# Editing a minibinder against RNA 2',3'-cyclic phosphodiesterase

The target is RNA 2',3'-cyclic phosphodiesterase from Chromatiaceae.

Target sequence: MAERWFFALWPQPALRRALLGRMPGWLPPGARSAHGEDLHLTLVFLGALTPPQLDAVGAAAQRVAAPPFELVLDRLGYFARAGAAWCAPQRVPESLLALQLALVEAQRVCGLTQELRPYRPHLTLARRSRAPSASFGAPLRWPVREFVLARSVPGCVPRYRVERRWPLRPGYDVSMPPMR

Starting binder sequence: MTEKERRREERFIELLEEAGFRLIRFYKELREALKGNSGLSEKEFEEFAAVALAQFAEQLFEEIEEKLEDEA

This is the structural model for those sequences.
């Protein structure tokens, strides 16, 4: 099986521990919980890449300028078709969307054609699950300071490997203009 | 219109104003994030941004609807 690559946000150890501590109370019986080291929020799926494509994607990612931001996880959800329970932000930060789209464009310039699709940020908690009926509880704050390039390794647990990291760089420092 | 309906409309207008500011900030941040991409023409950026703004607006209206339900 070919390795598949993706850009993602990876929780810090403290956030990972907090998520793991909450998951038993969130997830219905019989759900297959994600391994703690596999918890992540995908930005862009890249698929199989040749070595030249991987180099190009990394160089393009290096040119992305996106400021650090805070992501607040405060909602549980479920994709019925996938059997996947997840958590997500109710409020999607503008900086997250801008980062995600800049990485989509980085992929395009590397010759990887992909239609622009609606992006719904989420962190998968379990597979072979049913809809969670619990409330999320107190919000979990995620200070996002970097994004990563990761790959999936079929047949392994944990399944994912973080291969490269880029710090989020302070972008253009602009206050939101008043509506006039 | 009932008092409850008037309060809901006033809240909706407040949230809509906030959504407007978020759309502007998103556009500016998107342009900054792509600033180093020398292969993207202004026309290509505008086409990309238009689709992105439409999709973000849909997300913003979902957020507004949820807040109005929670506050009802």
């Amino acid at each position: 099986m070919a390795e598949r690559w993706f850009f993602a946000l990876w929780p810090q150890p403290a956030l990972r521990r907090a998520l793991l501590g909450r998951m038993p109370g969130w997830l219905p019986p019989g759900a297959r919980s994600a391994h703690g080291e596999d918890l992540h929020l995908t930005l862009v799926f890249l698929g199989a890449l040749t070595p030249p494509q991987l180099d190009a994607v990394g160089a393009a990612a290096q040119r992305v300028a996106a400021p650090p931001f805070e992501l607040v996880l405060d909602r549980l959800g479920y994709f019925a078709r996938a059997g996947a329970a997840w958590c997500a932000p109710q409020r999607v930060p503008e900086s997250l969307l801008a980062l995600q789209l800049a990485l989509v464009e980085a992929q395009r310039v590397c010759g990887l054609t992909q239609e622009l699709r609606p992006y719904r940020p989420h962190l998968t908690l379990a597979r072979r699950s049913r809809a969670p009926s619990a409330s999320f509880g107190a919000p979990l704050r995620w200070p996002v300071r970097e994004f990563v390039l990761a790959r999936s390794v079929p047949g392994c647990v944990p399944r994912y490997r973080v291969e490269r990291r880029w710090p989020l760089r302070p972008g253009y420092d602009v206050s939101m203009p008043p509506m006039r | 219109m009932t008092e409850k309906e008037r309060r809901r409309e006033e809240r909706f207008i407040e949230l809509l104003e906030e959504a407007g500011f978020r759309l502007i900030r998103f556009y500016k941040e998107l342009r900054e994030a792509l600033k180093g991409n020398s292969g993207l023409s202004e026309k290509e950026f505008e086409e990309f941004a238009a689709v992105a703004l439409a999709q973000f607006a849909e997300q913003l209206f979902e957020e507004i609807e949820e807040k109005l339900e929670d506050e009802a």

Every structure and outcome here is a computer prediction, and none is a laboratory measurement.

## 1. What does Asn37 to Val do?

Changing the binder's Asn37 to Val is predicted to boost binding. At the end of helix 1, asparagine only grazes target Glu105 and Val109, whereas valine rests against target Arg63 and Ala106. A compact nonpolar group probably fits this surface better, even though binder Arg25 loses touch with target Met176. Val37 enters the working design.

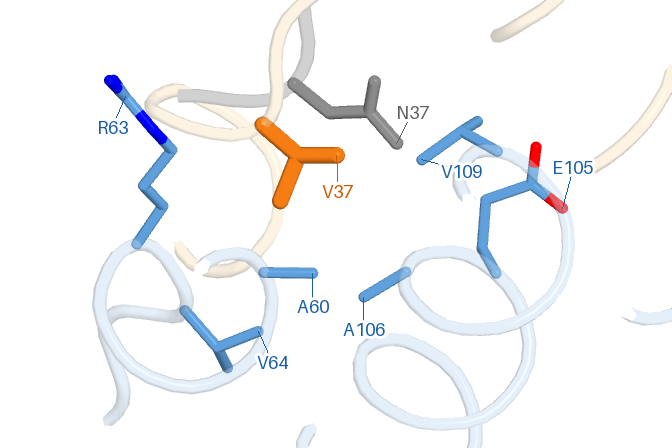
Asn37 to Val, with the old side chain gray, the new one orange, and target residues including Arg63, Glu105 and Ala106 blue. In every panel, a dashed line is a polar contact in that particular model; the text goes by what most predictions agree on, which may be fewer bonds.

## 2. How do Arg22 to Tyr and Gln59 to Tyr fare together?

With both tyrosines, predicted binding is sharply reduced, and the pair is dropped. In helix 1, Arg22 normally forms a salt bridge with target Glu94 and a hydrogen bond to the backbone of target Val92, a residue that Gln59 touches from helix 2. The variant cannot be placed reliably on the target. Losing arginine's charge is a plausible cause, but either edit could be responsible.

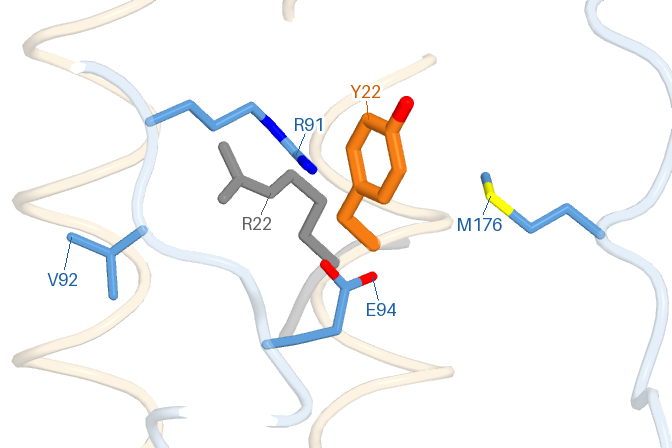
Arg22 to Tyr, beside target Arg91, Val92 and Glu94.

## 3. What happens with Ala33 to Lys?

Lysine makes the modelled interaction much weaker, so Ala33 stays. This helix 1 alanine shares a backbone-to-backbone hydrogen bond with target Ala65, which brings the two chains close together. The variant has no dependable binding geometry to inspect, but such a close approach may leave too little room for a long side chain.

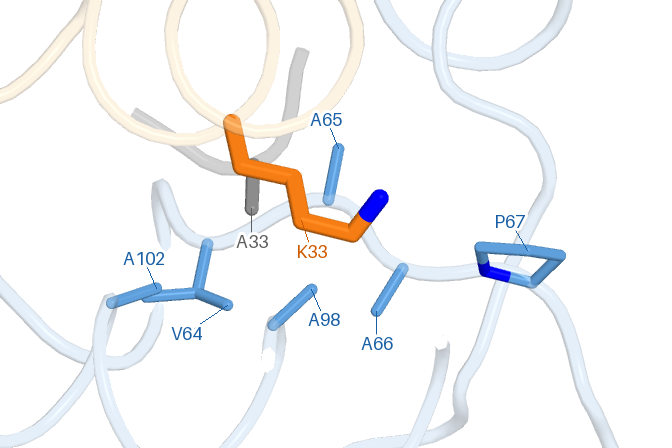
Ala33 to Lys, near target Ala65, Ala98 and Ala102.

## 4. How does Arg25 to Tyr compare?

The Tyr25 variant underperforms in silico and is set aside. Arg25, on helix 1, makes a salt bridge with target Glu94 and touches target Val174, though it lies near the positive target Arg91. Tyrosine spreads across target Glu94, Val174, Ser175 and Met176, and binder Glu18 and Glu29 also gain contacts. The broader coverage apparently fails to repay the lost charge pair.

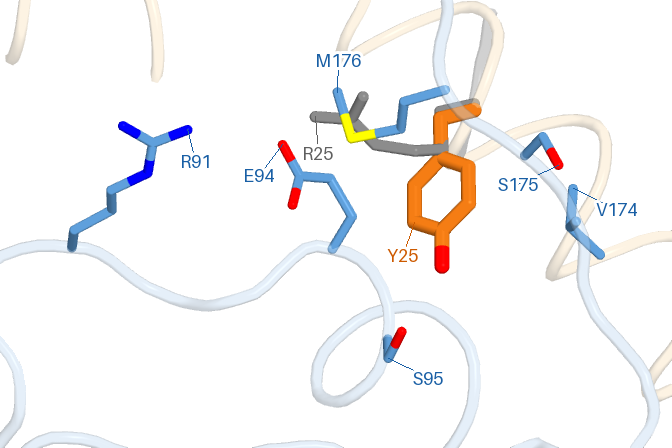
Arg25 to Tyr, with target Arg91, Glu94, Val174 and Met176.

## 5. What about Ala33 to Gln?

Glutamine is predicted to diminish binding severely, and the working design keeps alanine. As with lysine, a structure containing the backbone bond to target Ala65 gives way to an uncertain placement. Glutamine is neutral, so positive charge cannot explain both results. Size is the likelier shared problem.

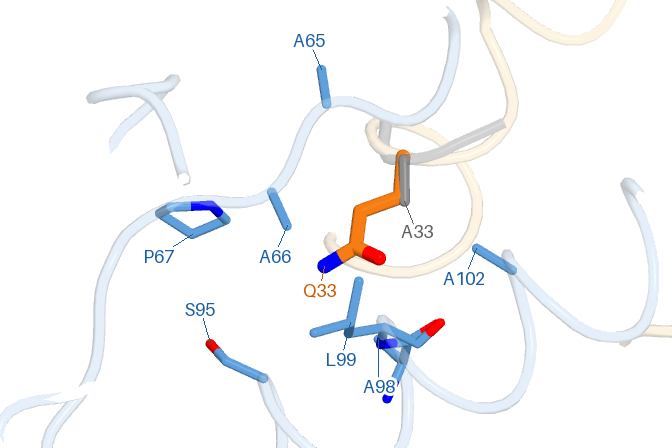
Ala33 to Gln, among target Ala65, Pro67, Ala98 and Ala102.

## 6. What is the effect of Glu29 to Ile?

With isoleucine, predicted binding is greatly improved. Glu29, on helix 1, hydrogen bonds to target Ser95 and touches target Val174. Isoleucine gives up that bond and nestles against target Pro67, Ser95 and Ala98. Binder Leu30 also gains contact with target Ala98, while binder Phe48 and Val51 leave target Leu116.

Proline and alanine offer a nonpolar surface, which a branched hydrocarbon can probably cover without the cost of stripping water from a charged group. Ile29 is carried forward.

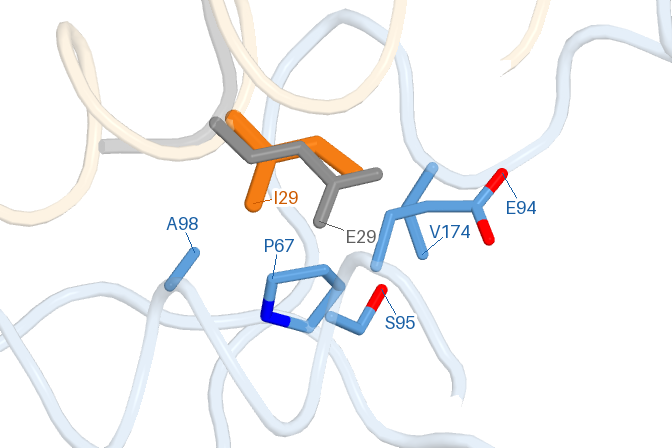
Glu29 to Ile, alongside target Pro67, Ser95 and Ala98.

## 7. What follows from Arg22 to Asp?

Aspartate leaves the modelled interaction far weaker, so Arg22 remains. Arginine lies near the like-charged target Arg91, which an acid might seem to suit. However, its salt bridge partner is target Glu94, which would probably repel aspartate. The short acidic side chain also cannot donate arginine's hydrogen bond to the target Val92 backbone. These are inferences, since the variant has no trustworthy placement.

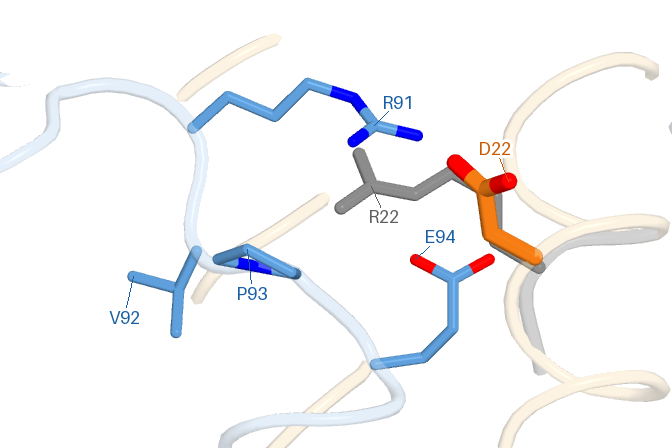
Arg22 to Asp, with the variant overlaid on the earlier design's pose near target Arg91, Val92 and Glu94.

## 8. How does Glu66 to Met play out?

Predicted binding is essentially unchanged with methionine. Both side chains merely brush target Gln90 from helix 2, suggesting a peripheral position. Elsewhere, gains and losses seem to balance: binder Val37, for example, picks up target Val109 but leaves target Val64 and Glu105. The working design retains Glu66.

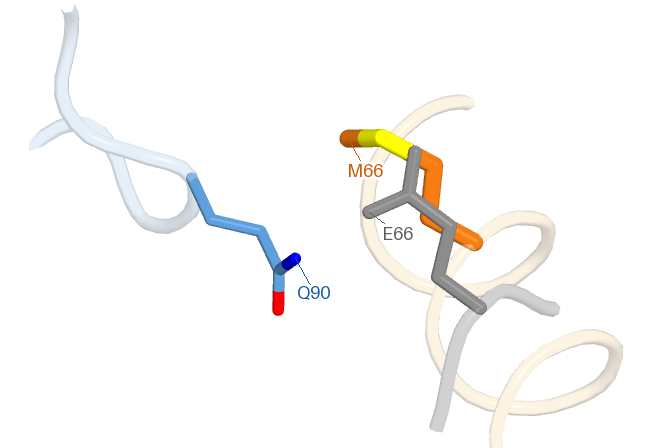
Glu66 to Met, next to target Gln90.

## 9. What do Gly39 to Asp and Gln59 to Met do together?

This pair outperforms the working design in silico, and both edits are kept. In the binder's loop, Gly39 has no lasting target contact, while aspartate forms a salt bridge with target Arg108 despite the nearby negative target Glu105. On helix 2, Gln59's hydrogen bond to the target Tyr119 backbone gives way to methionine's nonpolar contacts with target Val92 and Leu97.

Binder Ser38 also gains a hydrogen bond to target Glu105, and binder Glu62 a salt bridge with target Arg120. Each edit makes chemical sense, but their contributions cannot be separated.

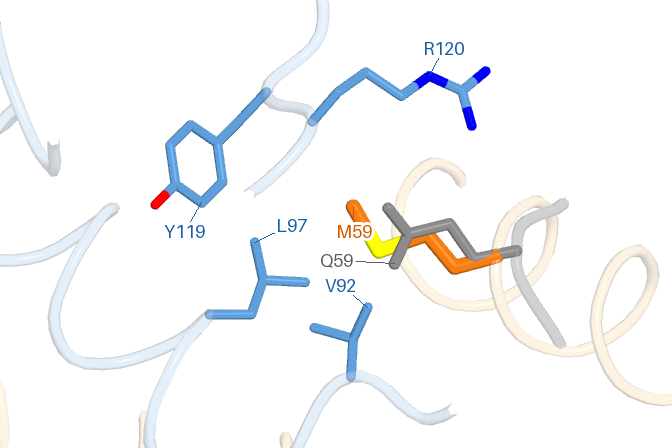
Gln59 to Met, with target Val92, Leu97, Tyr119 and Arg120.

## 10. Where does Glu32 to Ala lead?

Alanine leaves predicted binding about the same and is not adopted. From helix 1, Glu32 lies against target Gly171 and Tyr172, while alanine reaches only the glycine. Neither the charge nor the tyrosine contact appears to contribute much.

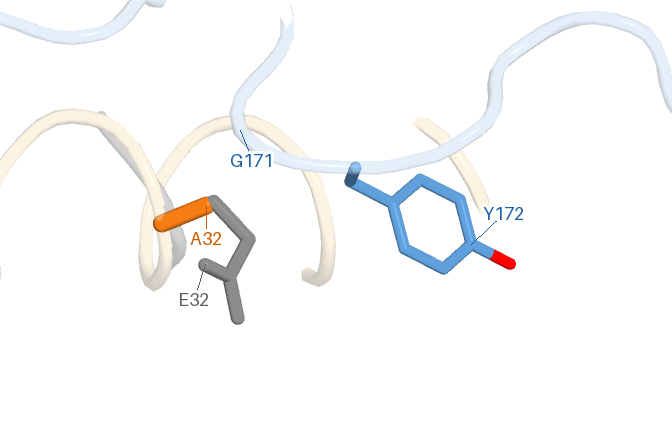
Glu32 to Ala, beside target Gly171 and Tyr172.

## 11. What comes of Arg22 to Trp with Gly36 to Tyr?

Together, these helix 1 edits are predicted to diminish binding greatly, and neither is kept. Tryptophan still touches target Arg91 and Glu94, but lacks arginine's salt bridge and its bond to the target Val92 backbone. Tyr36 preserves glycine's backbone hydrogen bond to target Arg63.

On helix 2, Glu62 loses its salt bridge, and Glu63 trades its hydrogen bond to target Val92 for a salt bridge with target Arg91. The loss of Arg22's polar bonds would fit steps 2 and 7, though bulk at position 36 may also matter.

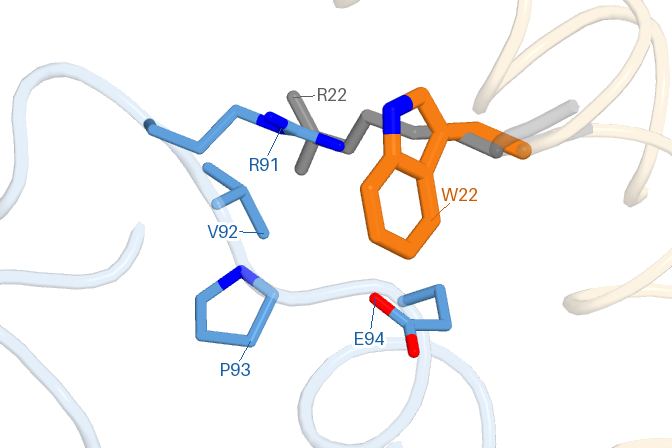
Arg22 to Trp, near target Arg91, Val92 and Glu94.

## 12. How does the design respond to Ile29 to His and Val37 to Asp?

The modelled interaction gets much weaker, so both edits are discarded. Histidine keeps target Pro67 and reaches target Glu94, Ser95 and Val174, but loses target Ala98. Aspartate gives up valine's contacts with target Arg63, Val64, Glu105 and Ala106, and puts a negative charge near that glutamate. Binder Ser38 loses its hydrogen bond there too. The result agrees with the nonpolar preferences of steps 1 and 6, without showing which edit costs more.

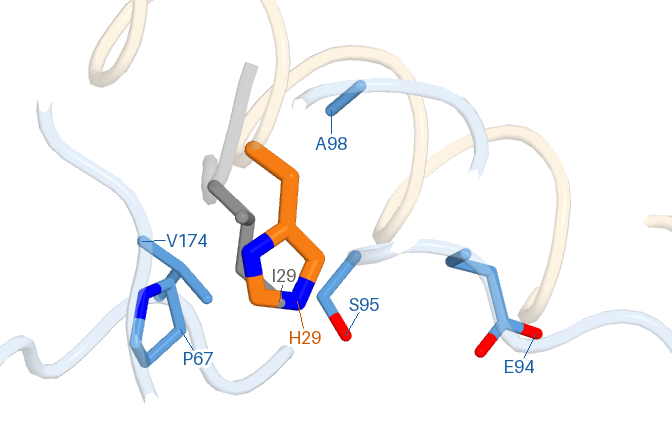
Ile29 to His, among target Pro67, Glu94, Ser95 and Ala98.

## 13. What about Ser38 to Lys plus Phe56 to Gly?

This combination underperforms by a wide margin in silico and is left behind. In the loop, lysine replaces serine's hydrogen bond to target Glu105 with a contact to target Val109. On helix 2, Phe56 covers target Glu94 and Leu97, while glycine scarcely reaches the leucine. Removing the ring probably leaves a gap, and glycine tends to loosen helices, but the loop edit could share the blame.

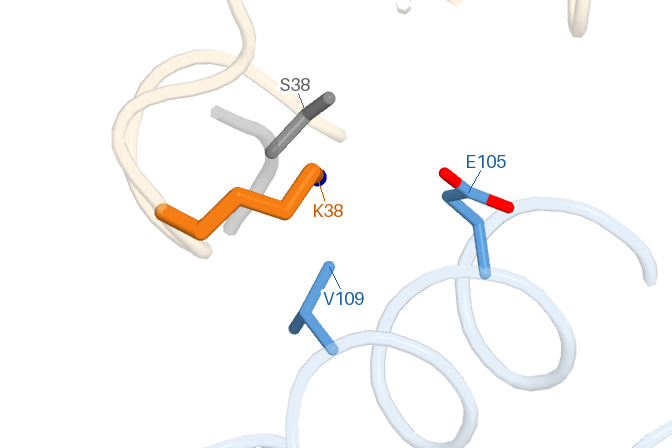
Ser38 to Lys, with target Glu105 and Val109.

## 14. How do Leu40 to Gln and Glu63 to Thr affect the design?

Predicted binding is heavily reduced with this pair, so Leu40 and Glu63 stay. The loop's Leu40 leans on target Glu105. Glu63, on helix 2, meets target Gln90 and Arg91 and hydrogen bonds to the target Val92 backbone. Glutamine may be too polar or threonine too short, but the variant's placement is too uncertain for contacts to settle the cause.

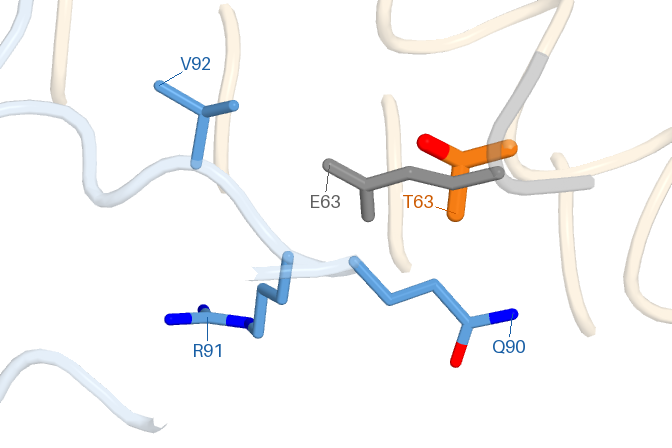
Glu63 to Thr, with the variant superimposed on the earlier design's pose beside target Gln90, Arg91 and Val92.

## 15. What does Asp70 to Glu do?

With glutamate, predicted binding is effectively unchanged, and Asp70 is retained. Near the end of helix 2, aspartate only skims target Gln90. The longer glutamate hydrogen bonds to it, and binder Glu66 gains contact with it too. A bond at the rim of an interface may be worth little because water competes for both partners.

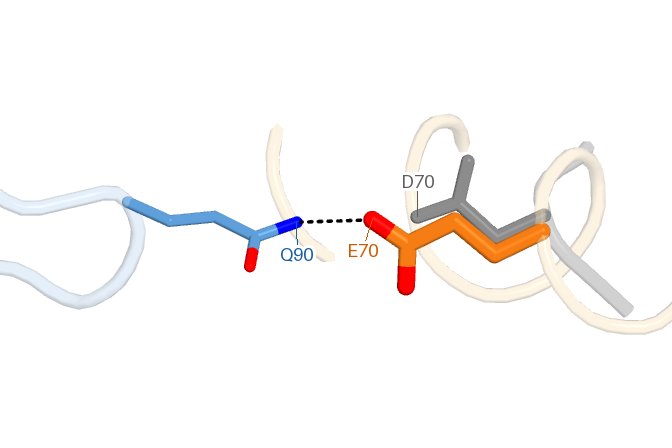
Asp70 to Glu, next to target Gln90.

## What does this target want from a binder?

The best design overall is the one from step 9, which far outperforms the start in silico. It carries Glu29 to Ile, Asn37 to Val, Gly39 to Asp and Gln59 to Met.

Final binder sequence: MTEKERRREERFIELLEEAGFRLIRFYKILREALKGVSDLSEKEFEEFAAVALAQFAEMLFEEIEEKLEDEA

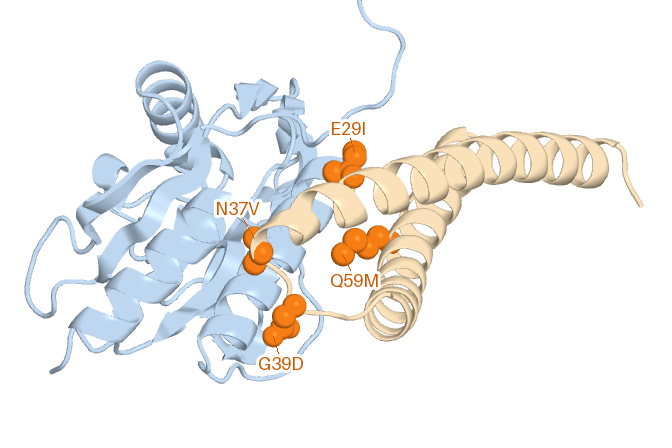
The final complex, with the target pale blue, the binder pale orange, and side chains that differ from the start as orange spheres.

The predictions favor nonpolar side chains along the target helix bearing Leu97, Ala98 and Leu101, covered by binder Phe26, Leu30, Phe48, Phe56 and Met59. The clearest individual gains come from branched hydrocarbons: binder Ile29 against target Pro67 and Ala98, and binder Val37 against target Arg63 and Ala106.

Around that core, they favor arginine at binder positions 22 and 25, near target Glu94, and a small residue at position 33. Binder Ser38, Asp39 and Glu63 supply polar bonds to target Glu105, Arg108 and Val92, respectively, although their support, like that for Leu40, Phe56 and Met59, comes from paired edits.

The predictions argue against replacing binder Arg22, lengthening Ala33, or making positions 29 and 37 polar. Binder positions 32, 66 and 70 tolerate the edits tried, with no expected gain in binding.